Engineer: How does a small binder grip a site where exposed strand backbone and hydrophobic side chains lie beside acidic loops? The target is a DUF6941 family protein from Desulfotignum, possibly a single domain of it.

Target sequence: MKIAKKIFTLVCDDIRLEIDGKISLMGIQDRDLVVDEIPYILPSLAIMISLEEMQTETSEINVIVKAPKVEAEQLKFVAPPDKAKDDNDAKLLVKLTPFRIKAEGEVKIQIKLPDAKKAITIHSFKIVQSDPLD

Starting binder: GEYAIKKGNRAIFIVPKSEYERAKKYYLKNAKKIKEEDGYTIYRYEYKGEVYKVTIYDDGVVTIEELSEDEYLEN

This is the structural model for those sequences.
């Protein structure tokens, strides 16, 4: 089942929804998440998911964040029941507060629709522990 | 002053621009107005046993966010 024609995902340190509804993204992550030590607790990790030409009949979307050795987070988004058929460019904003890091490895961000058989991985990145330099 | 941030995970759906008017009509009919602020109005929306915070901005943007147990909107 196709959720949208194009899916674009950004991971960042924080997301703020401004008073006029605009979105501010702080600390965009473009590669692996590098940390000095494990276990570690990030105060915040945020995800923006842009869906181009979303299915208009979908009223619920589950976002699943899977991280190494941590119980997966599941977040439900609810849209109004749709009557329009096309042209639904939508955004899902996820804010994990805090984000717990227990091991190196792959973090998977997935979407599952209520009537879908399987979740779809839409983005992934790795958690990597750096060597101490000082 | 720093704004107090709710603890726990948050998920916010931003209604597509093409759906602003339909969403506004829907929530005005099906949600309870809680608070009117400068620039936006907040509604409490119940759906399938869950409570959501719906925010409608003066420029038409509509957002939907699950209300956490620690965040009370006026009942």
């Amino acid at each position: 089942m196709k959720i949208a024609k194009k899916i674009f995902t950004l991971v960042c340190d924080d997301i703020r929804l401004e008073i006029d509804g605009k979105i501010s993204l702080m600390g965009i992550q473009d590669r692996d998440l590098v940390v000095d030590e494990i276990p570690y607790i990030l105060p915040s990790l945020a995800i923006m998911i842009s869906l181009e030409e979303m299915q208009t009949e979908t009223s619920e979307i589950n976002v699943i964040v899977k991280a190494p050795k941590v119980e997966a987070e599941q977040l439900k988004f609810v849209a109004p029941p749709d009557k329009a058929k096309d042209d639904n460019d939508a955004k899902l904003l996820v804010k994990l507060t805090p984000f717990r890091i227990k091991a190196e490895g792959e973090v998977k961000i997935q979407i599952k629709l209520p009537d879908a058989k399987k979740a779809i991985t839409i983005h992934s990145f790795k958690i990597v522990q750096s060597d101490p330099l000082d | 002053g720093e704004y107090a941030i709710k603890k726990g995970n948050r998920a916010i759906f931003i209604v597509p621009k093409s759906e602003y008017e339909r969403a506004k009509k829907y929530y005005l009919k099906n949600a309870k107005k809680i608070k009117e602020e400068d620039g936006y109005t907040i509604y409490r929306y119940e759906y399938k046993g869950e409570v959501y915070k719906v925010t409608i901005y003066d420029d038409g943007v509509v957002t939907i966010e699950e209300l956490s147990e620690d965040e009370y909107l006026e009942n």

Analyst: Every structure and binding effect here is computed, not measured. The 75-residue binder starts with its first strand hydrogen-bonded to the backbone of target Lys91, Leu93 and Lys95. Each step replaces binder residues in the reference, the best design so far. Three-letter names denote target residues unless marked as the binder's.

Engineer: Binder Phe13 rests against target Phe77, Ala79, Ala90 and Leu92, and binder Glu19 against Ala84. Is it correct that phenylalanine 13 to aspartate with glutamate 19 to phenylalanine outperforms the reference?

Analyst: Incorrect; it is predicted to underperform badly, with no reliable binding mode. Burying a carboxylate in that hydrophobic patch is probably costly, though either replacement could contribute.

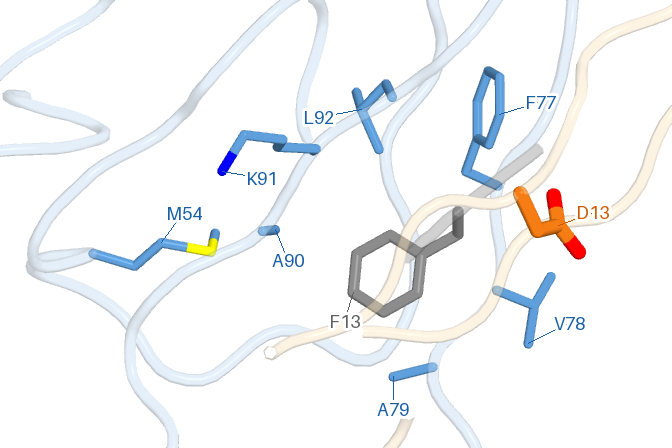
Phenylalanine 13 to aspartate, with the old side chain gray, the new one orange, and target residues including Phe77 and Leu92 blue. Here and below, any dashes link polar atoms that lie close in one sampled model; the text follows the consensus of the predictions, so the two can differ.

Engineer: Should I expect a boost from asparagine 9 to histidine, proline 16 to arginine and tyrosine 27 to tryptophan? The asparagine hydrogen-bonds to target Glu73 and Thr97, the proline meets Asp89, and the tyrosine meets Pro80.

Analyst: No, expect a steep decline. The binder's placement becomes uncertain, perhaps partly because histidine cannot reproduce asparagine's hydrogen bonds.

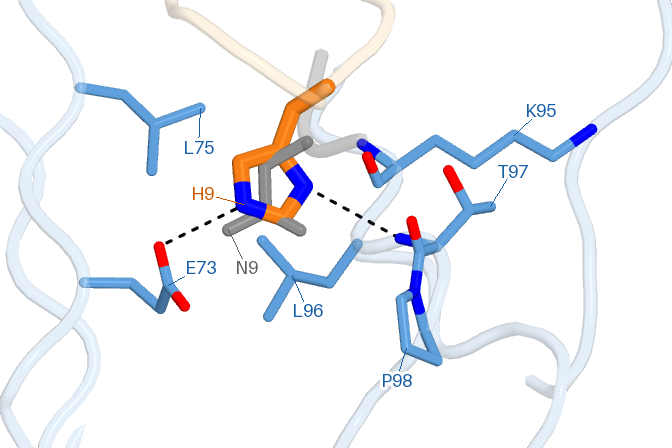
Asparagine 9 to histidine, with target Glu73, Leu96 and Thr97.

Engineer: What do phenylalanine 13 to tyrosine, lysine 48 to phenylalanine and threonine 63 to tryptophan do to affinity? The first occupies the hydrophobic patch; the others graze target Glu60 and Leu17, respectively.

Analyst: They reduce predicted affinity sharply, leaving no trustworthy complex. A buried hydroxyl or the added bulk could be responsible.

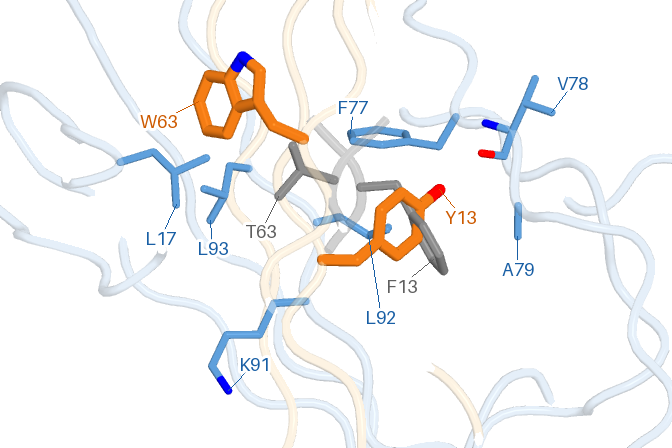
Phenylalanine 13 to tyrosine and threonine 63 to tryptophan, overlaid on the reference pose with target Leu17 and Phe77.

Engineer: Binder Arg10 pairs with the backbone of target Lys95. Does arginine 10 to phenylalanine, with phenylalanine 13 to valine in the patch, outperform the reference?

Analyst: No, it is predicted to fall far short, without a dependable pose. Valine may be too short to fill the patch, but its effect is not isolated.

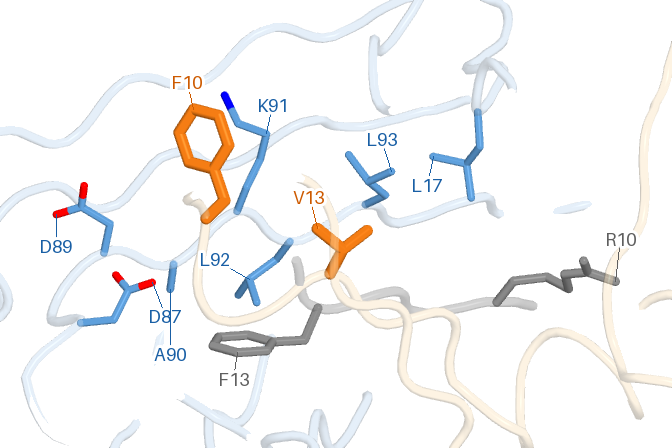
Phenylalanine 13 to valine and arginine 10 to phenylalanine, with target Lys91, Leu92 and Leu93.

Engineer: Should I expect glycine 8 to glutamine, arginine 10 to histidine and glutamate 19 to aspartate to boost binding? The glycine brushes target Lys95 and Thr97; the others contact Lys95 and Ala84.

Analyst: No, expect a large decline. No clear arrangement emerges; possibly the binder's loop needs glycine's backbone freedom.

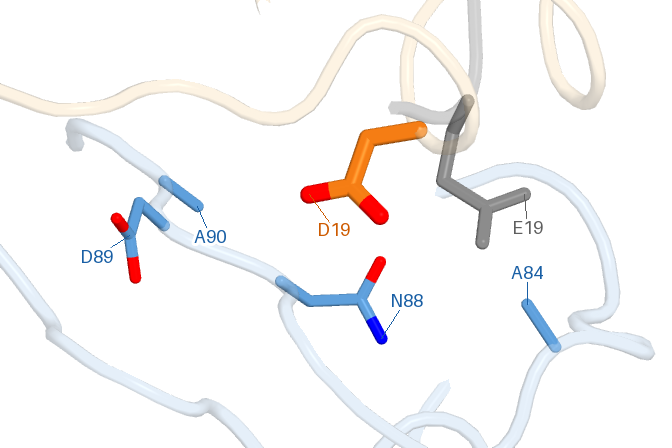
Glutamate 19 to aspartate, overlaid on the reference pose with target Ala84 and Asn88.

Engineer: What about affinity after arginine 10 to tryptophan, tyrosine 26 to lysine and threonine 63 to methionine? The originals respectively pair with target Lys95, cover Pro81 and skim Leu17.

Analyst: Predicted affinity drops steeply, and the docking is unresolved. Aromatic rings suit proline surfaces, so losing the tyrosine may matter.

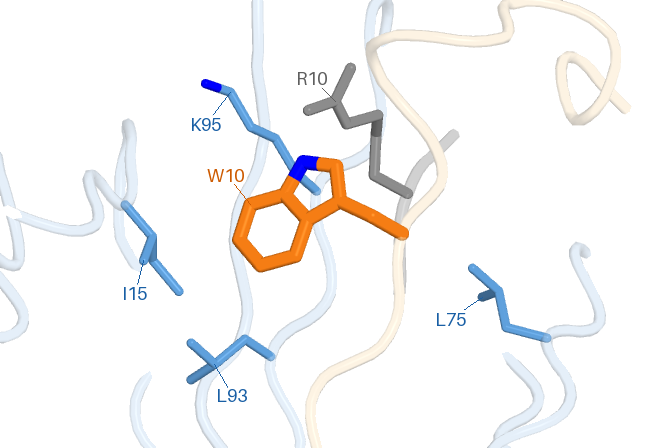
Arginine 10 to tryptophan, with target Leu93 and Lys95.

Engineer: Is it correct that alanine 11 to glutamate, tyrosine 26 to glutamate and tyrosine 47 to methionine beat the reference? The alanine sits against target Leu75 and Phe77, the tyrosines against Pro81 and Val78.

Analyst: Incorrect; modelled binding is much worse, with no settled pose. Both glutamates would bring charge to nonpolar surfaces, a plausible penalty.

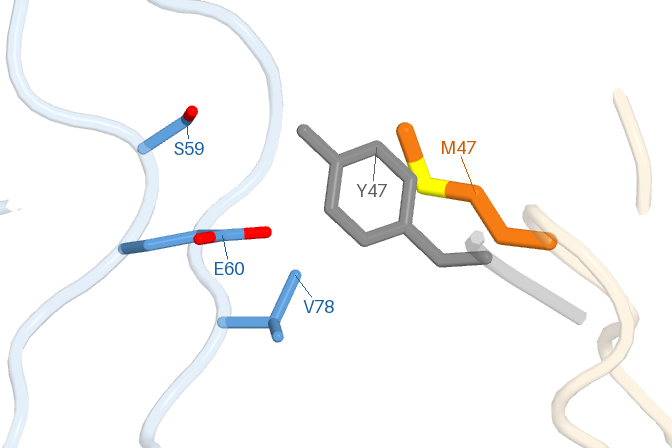
Tyrosine 47 to methionine, overlaid on the reference pose with target Glu60 and Val78.

Engineer: Should I expect a boost from alanine 11 to methionine, facing target Leu75 and Phe77, plus alanine 23 to lysine, which just reaches Pro80?

Analyst: No, expect a severe decline. The interface cannot be placed reliably; long side chains may not fit where the alanines sit.

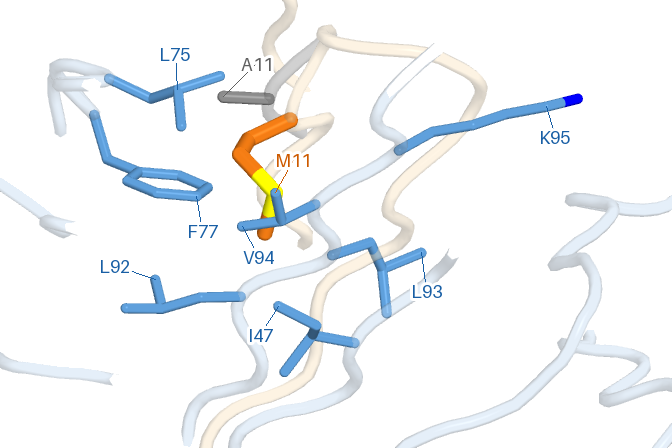
Alanine 11 to methionine, overlaid on the reference pose with target Leu75 and Phe77.

Engineer: What do arginine 10 to lysine, tyrosine 26 to phenylalanine and tyrosine 52 to histidine do to affinity? Their target partners are Lys95, Pro81 and Val78.

Analyst: They leave predicted affinity about the same, so the reference stays. The pose differs, however: binder Lys10 grazes Asp82, and the other two lack steady contacts. The tie therefore says little about whether they suit the original interface.

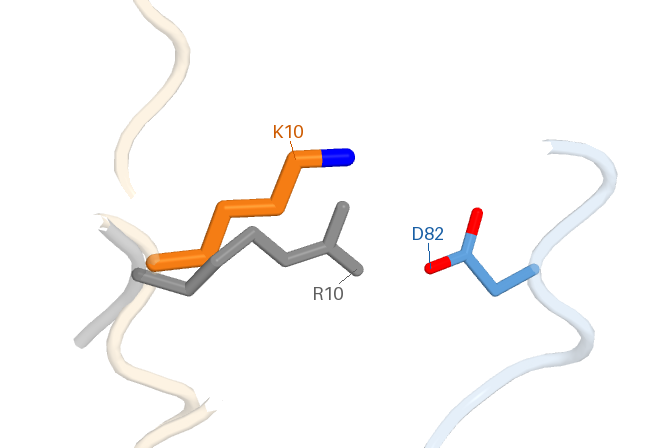
Arginine 10 to lysine near target Asp82, with the old binder overlaid on the new pose.

Engineer: Do glycine 8 to serine, glutamate 19 to tyrosine and tyrosine 27 to valine outperform the reference? The originals lie by target Thr97, Ala84 and Pro80.

Analyst: No, they are predicted to underperform heavily, with no credible placement. Losing loop flexibility or the ring against Pro80 might explain it.

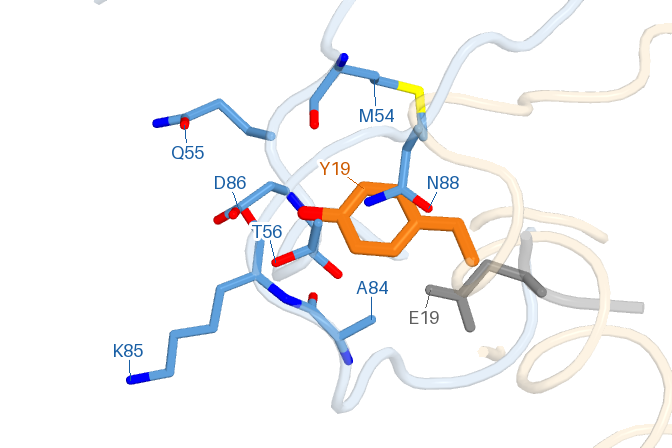
Glutamate 19 to tyrosine, overlaid on the reference pose with target Ala84 and Asn88.

Engineer: Should I expect gains from alanine 11 to tyrosine, isoleucine 12 to valine and tyrosine 52 to phenylalanine? The originals engage target Leu75 and Phe77, the Leu93 backbone, and Val78, respectively.

Analyst: No, expect a major loss. The pose is uncertain; crowding at binder position 11 is one suspect.

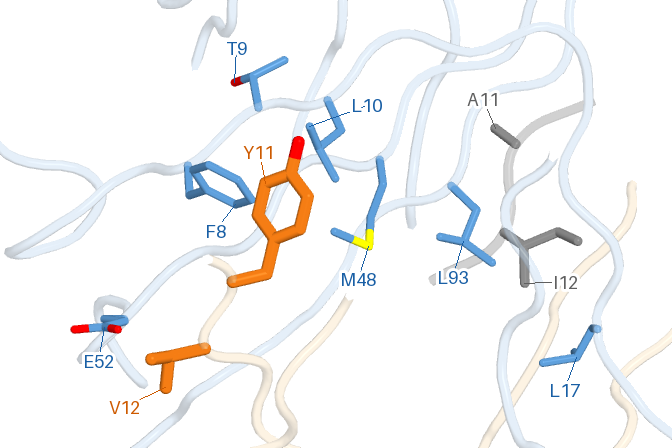
Alanine 11 to tyrosine and isoleucine 12 to valine, overlaid on the reference pose with target Leu17 and Leu93.

Engineer: What do tyrosine 52 to glutamate and aspartate 59 to tyrosine do to affinity? The tyrosine covers target Val78; the aspartate scarcely reaches Asp20.

Analyst: They reduce predicted affinity, and the contacts are unresolved. Glutamate is probably a poor partner for nonpolar Val78.

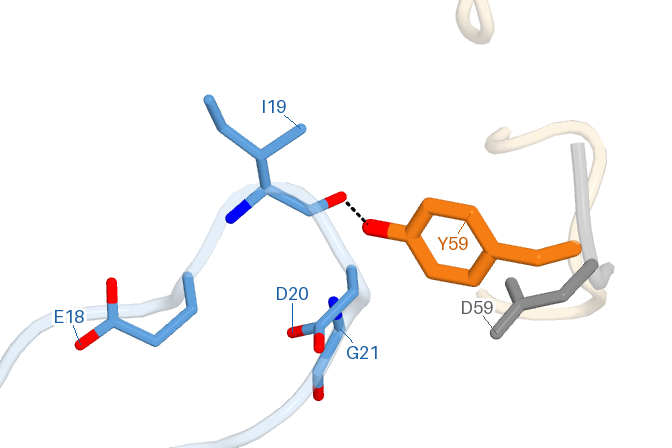
Aspartate 59 to tyrosine, with target Ile19 and Asp20.

Engineer: Is it correct that serine 18 to glycine, glutamate 19 to arginine and glutamate 66 to tyrosine outperform the reference? The first brushes target Asp87, the second meets Ala84, and the third has no steady partner.

Analyst: Correct; predicted binding improves, and this becomes the reference. Binder Gly18 pairs with the Asp87 backbone. Binder Arg19 lies against Asp82 and hydrogen-bonds to Asn88 and the Pro80 backbone, while binder Tyr66 meets Lys76. Elsewhere, binder Tyr47 gains a hydrogen bond to Glu60. Positive charge plausibly suits the acidic loop, though no replacement earns sole credit.

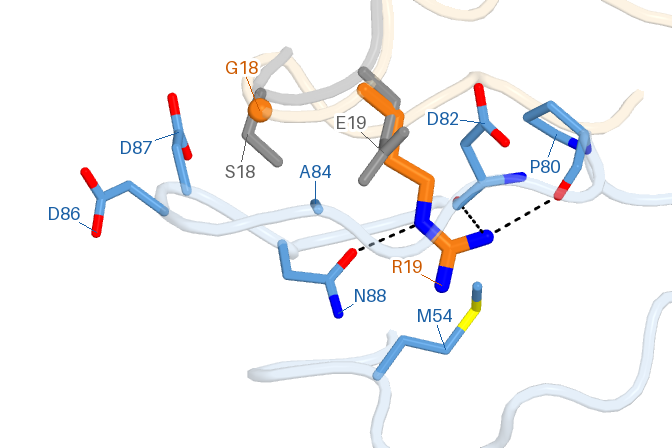
Glutamate 19 to arginine and serine 18 to glycine, with target Asp82, Asp87 and Asn88.

Engineer: Should I expect a boost from tyrosine 66 to aspartate and tyrosine 72 to glutamate? Only the first has a steady contact, with target Lys76.

Analyst: Yes, a boost is predicted, and both carry forward. Neither new residue holds the target, so direct contacts do not explain it. The interface may shift: binder Lys7 and Arg22 gain salt bridges to Glu73 and Asp86, and binder Gly8 pairs with Thr97, while the recent hydrogen bonds to Asp87 and Asn88 disappear.

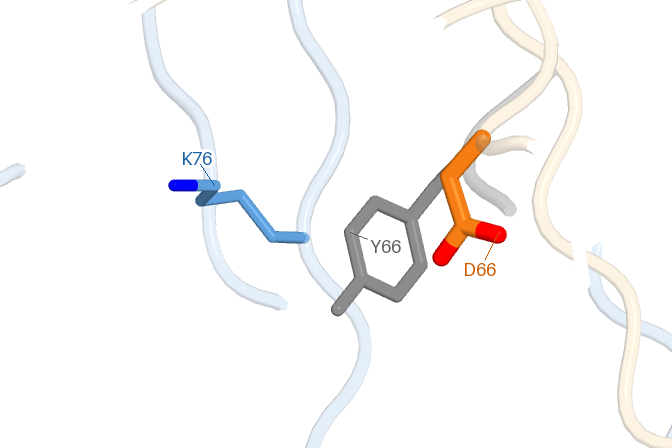
Tyrosine 66 to aspartate, with target Lys76.

Engineer: What do arginine 10 to tyrosine, alanine 11 to lysine and arginine 22 to asparagine do to affinity? The first pairs with target Lys95, the second touches Leu75 and Phe77, and the third forms salt bridges with Asp82 and Asp86.

Analyst: They greatly reduce predicted affinity. Backbone pairing survives, and binder Lys11 even adds a hydrogen bond to the Lys76 backbone. But binder Asn22 merely touches Asp82, and the Glu73 salt bridge also goes. Lost charge pairing and a lysine amid hydrophobic residues are likely costs.

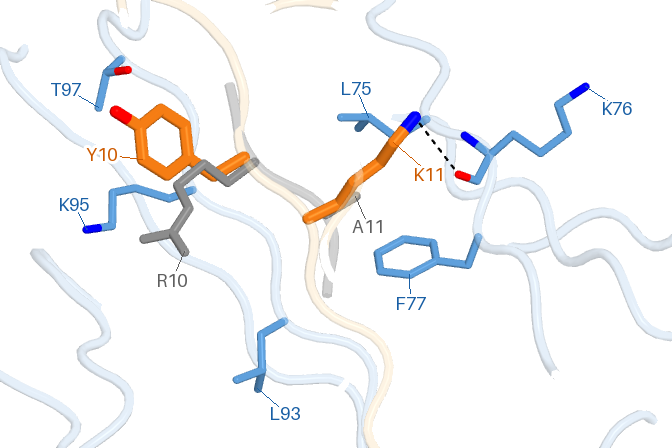
Alanine 11 to lysine and arginine 10 to tyrosine, with target Leu75, Phe77 and Lys95.

Engineer: Do tyrosine 26 to glutamine and tyrosine 27 to phenylalanine outperform the reference? These helix residues cover target Pro81 and Pro80.

Analyst: No, modelled binding is far poorer, with no convincing pose. The missing ring, the missing hydroxyl or both could be responsible.

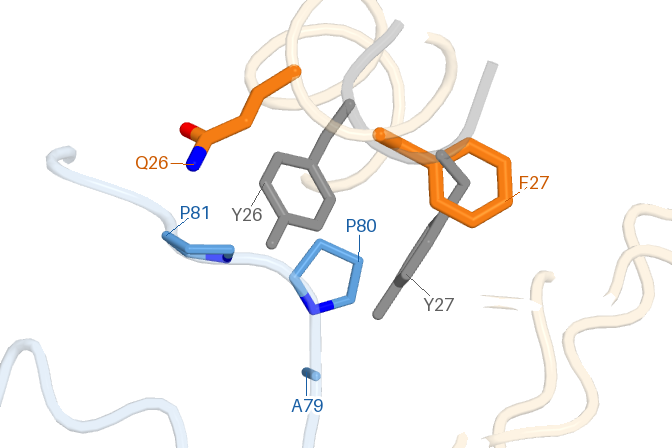
Tyrosine 26 to glutamine and tyrosine 27 to phenylalanine, with target Pro80 and Pro81.

Engineer: Should I expect a boost from phenylalanine 13 to leucine, aspartate 59 to serine and glutamate 74 to asparagine? The phenylalanine now reaches target Met54 and Pro80 besides its patch, the aspartate is near Asp20, and the glutamate has no steady contact.

Analyst: Yes, a boost is predicted, giving a new reference. Binder Leu13 keeps Phe77, Ala79 and Leu92, and binder Ser59 hydrogen-bonds to the Asp20 backbone. Binder Ile12 gains Leu17, and binder Arg19 a salt bridge to Asp82. Serine may relieve repulsion between like charges while leucine preserves hydrophobic packing.

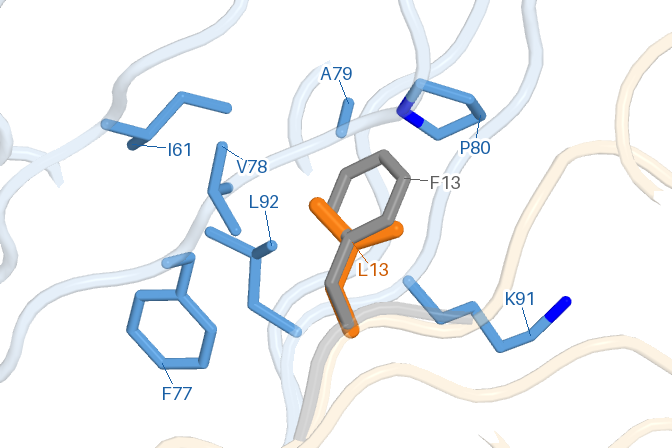
Phenylalanine 13 to leucine, with target Phe77, Ala79 and Leu92.

Engineer: What do lysine 7 to leucine and isoleucine 12 to leucine do to affinity? The lysine pairs with target Glu73; the isoleucine contacts Leu17 and Leu93.

Analyst: They cut predicted affinity sharply. Binder Leu7 only grazes Thr97, and binder Leu12 keeps Leu93 but loses Leu17. The missing salt bridge and altered branching may both count.

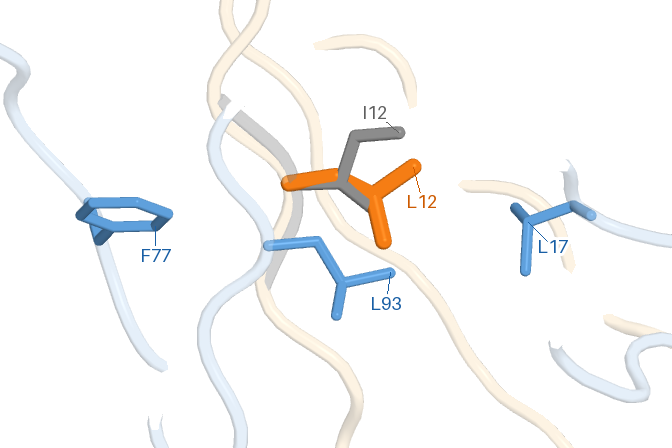
Isoleucine 12 to leucine, with target Leu17 and Leu93.

Engineer: Is it correct that glutamate 2 to aspartate, isoleucine 14 to methionine and tyrosine 52 to valine outperform the reference? The glutamate skims target Arg100, the isoleucine meets Ile23, Lys91 and Leu93, and the tyrosine covers Val78.

Analyst: Incorrect; predicted binding is far weaker. Binder Asp2 has no steady contact, while binder Met14 and Val52 keep their partners. However, binder Leu13 loses Phe77 and binder Tyr27 loses Pro80, suggesting that changes in shape disturb packing farther away.

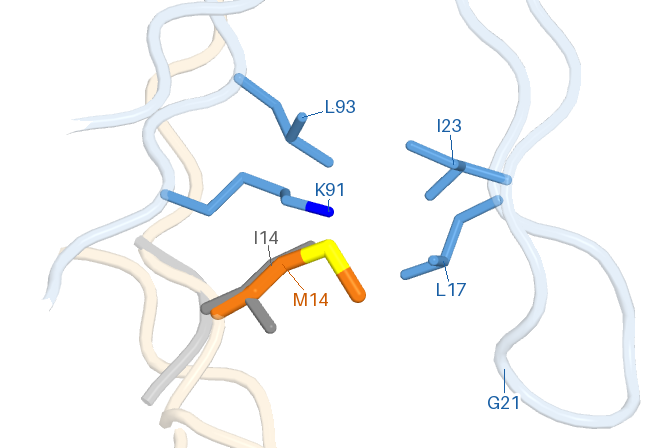
Isoleucine 14 to methionine, with target Ile23, Lys91 and Leu93.

Engineer: Which design is best overall?

Analyst: The one carrying phenylalanine 13 to leucine, serine 18 to glycine, glutamate 19 to arginine, aspartate 59 to serine, glutamate 66 to aspartate, tyrosine 72 to glutamate and glutamate 74 to asparagine. Its predicted binding is far better than the start's, with a confidently modelled interface.

Final binder: GEYAIKKGNRAILIVPKGRYERAKKYYLKNAKKIKEEDGYTIYRYEYKGEVYKVTIYDSGVVTIEDLSEDEELNN

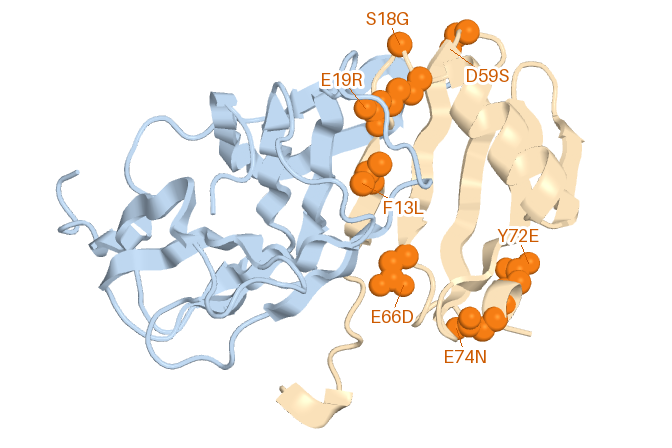
The final complex, with the target pale blue, the binder pale orange and side chains differing from the start as orange spheres.

Engineer: What does this target want from a binder?

Analyst: The predictions favor a strand paired with the target backbone through binder positions 10, 12 and 14. It carries a small alanine at 11, isoleucines at 12 and 14, and leucine at 13 against target Phe77 and Leu92. Binder tyrosines at 26, 27, 47 and 52 cover target Pro81, Pro80 and Val78.

Around that core, they favor positive side chains at binder positions 7, 19, 22 and 48, facing target Glu73, Asp82 and Glu60. Glycine at 8 and neutral hydrogen-bonding residues at 9 and 59 complete the binder's rim.

They disfavor bulk or charge at 11, polar groups at 13, and removing the rim's salt bridges or the rings over the prolines. Because every step combines replacements, each single-position preference remains an inference.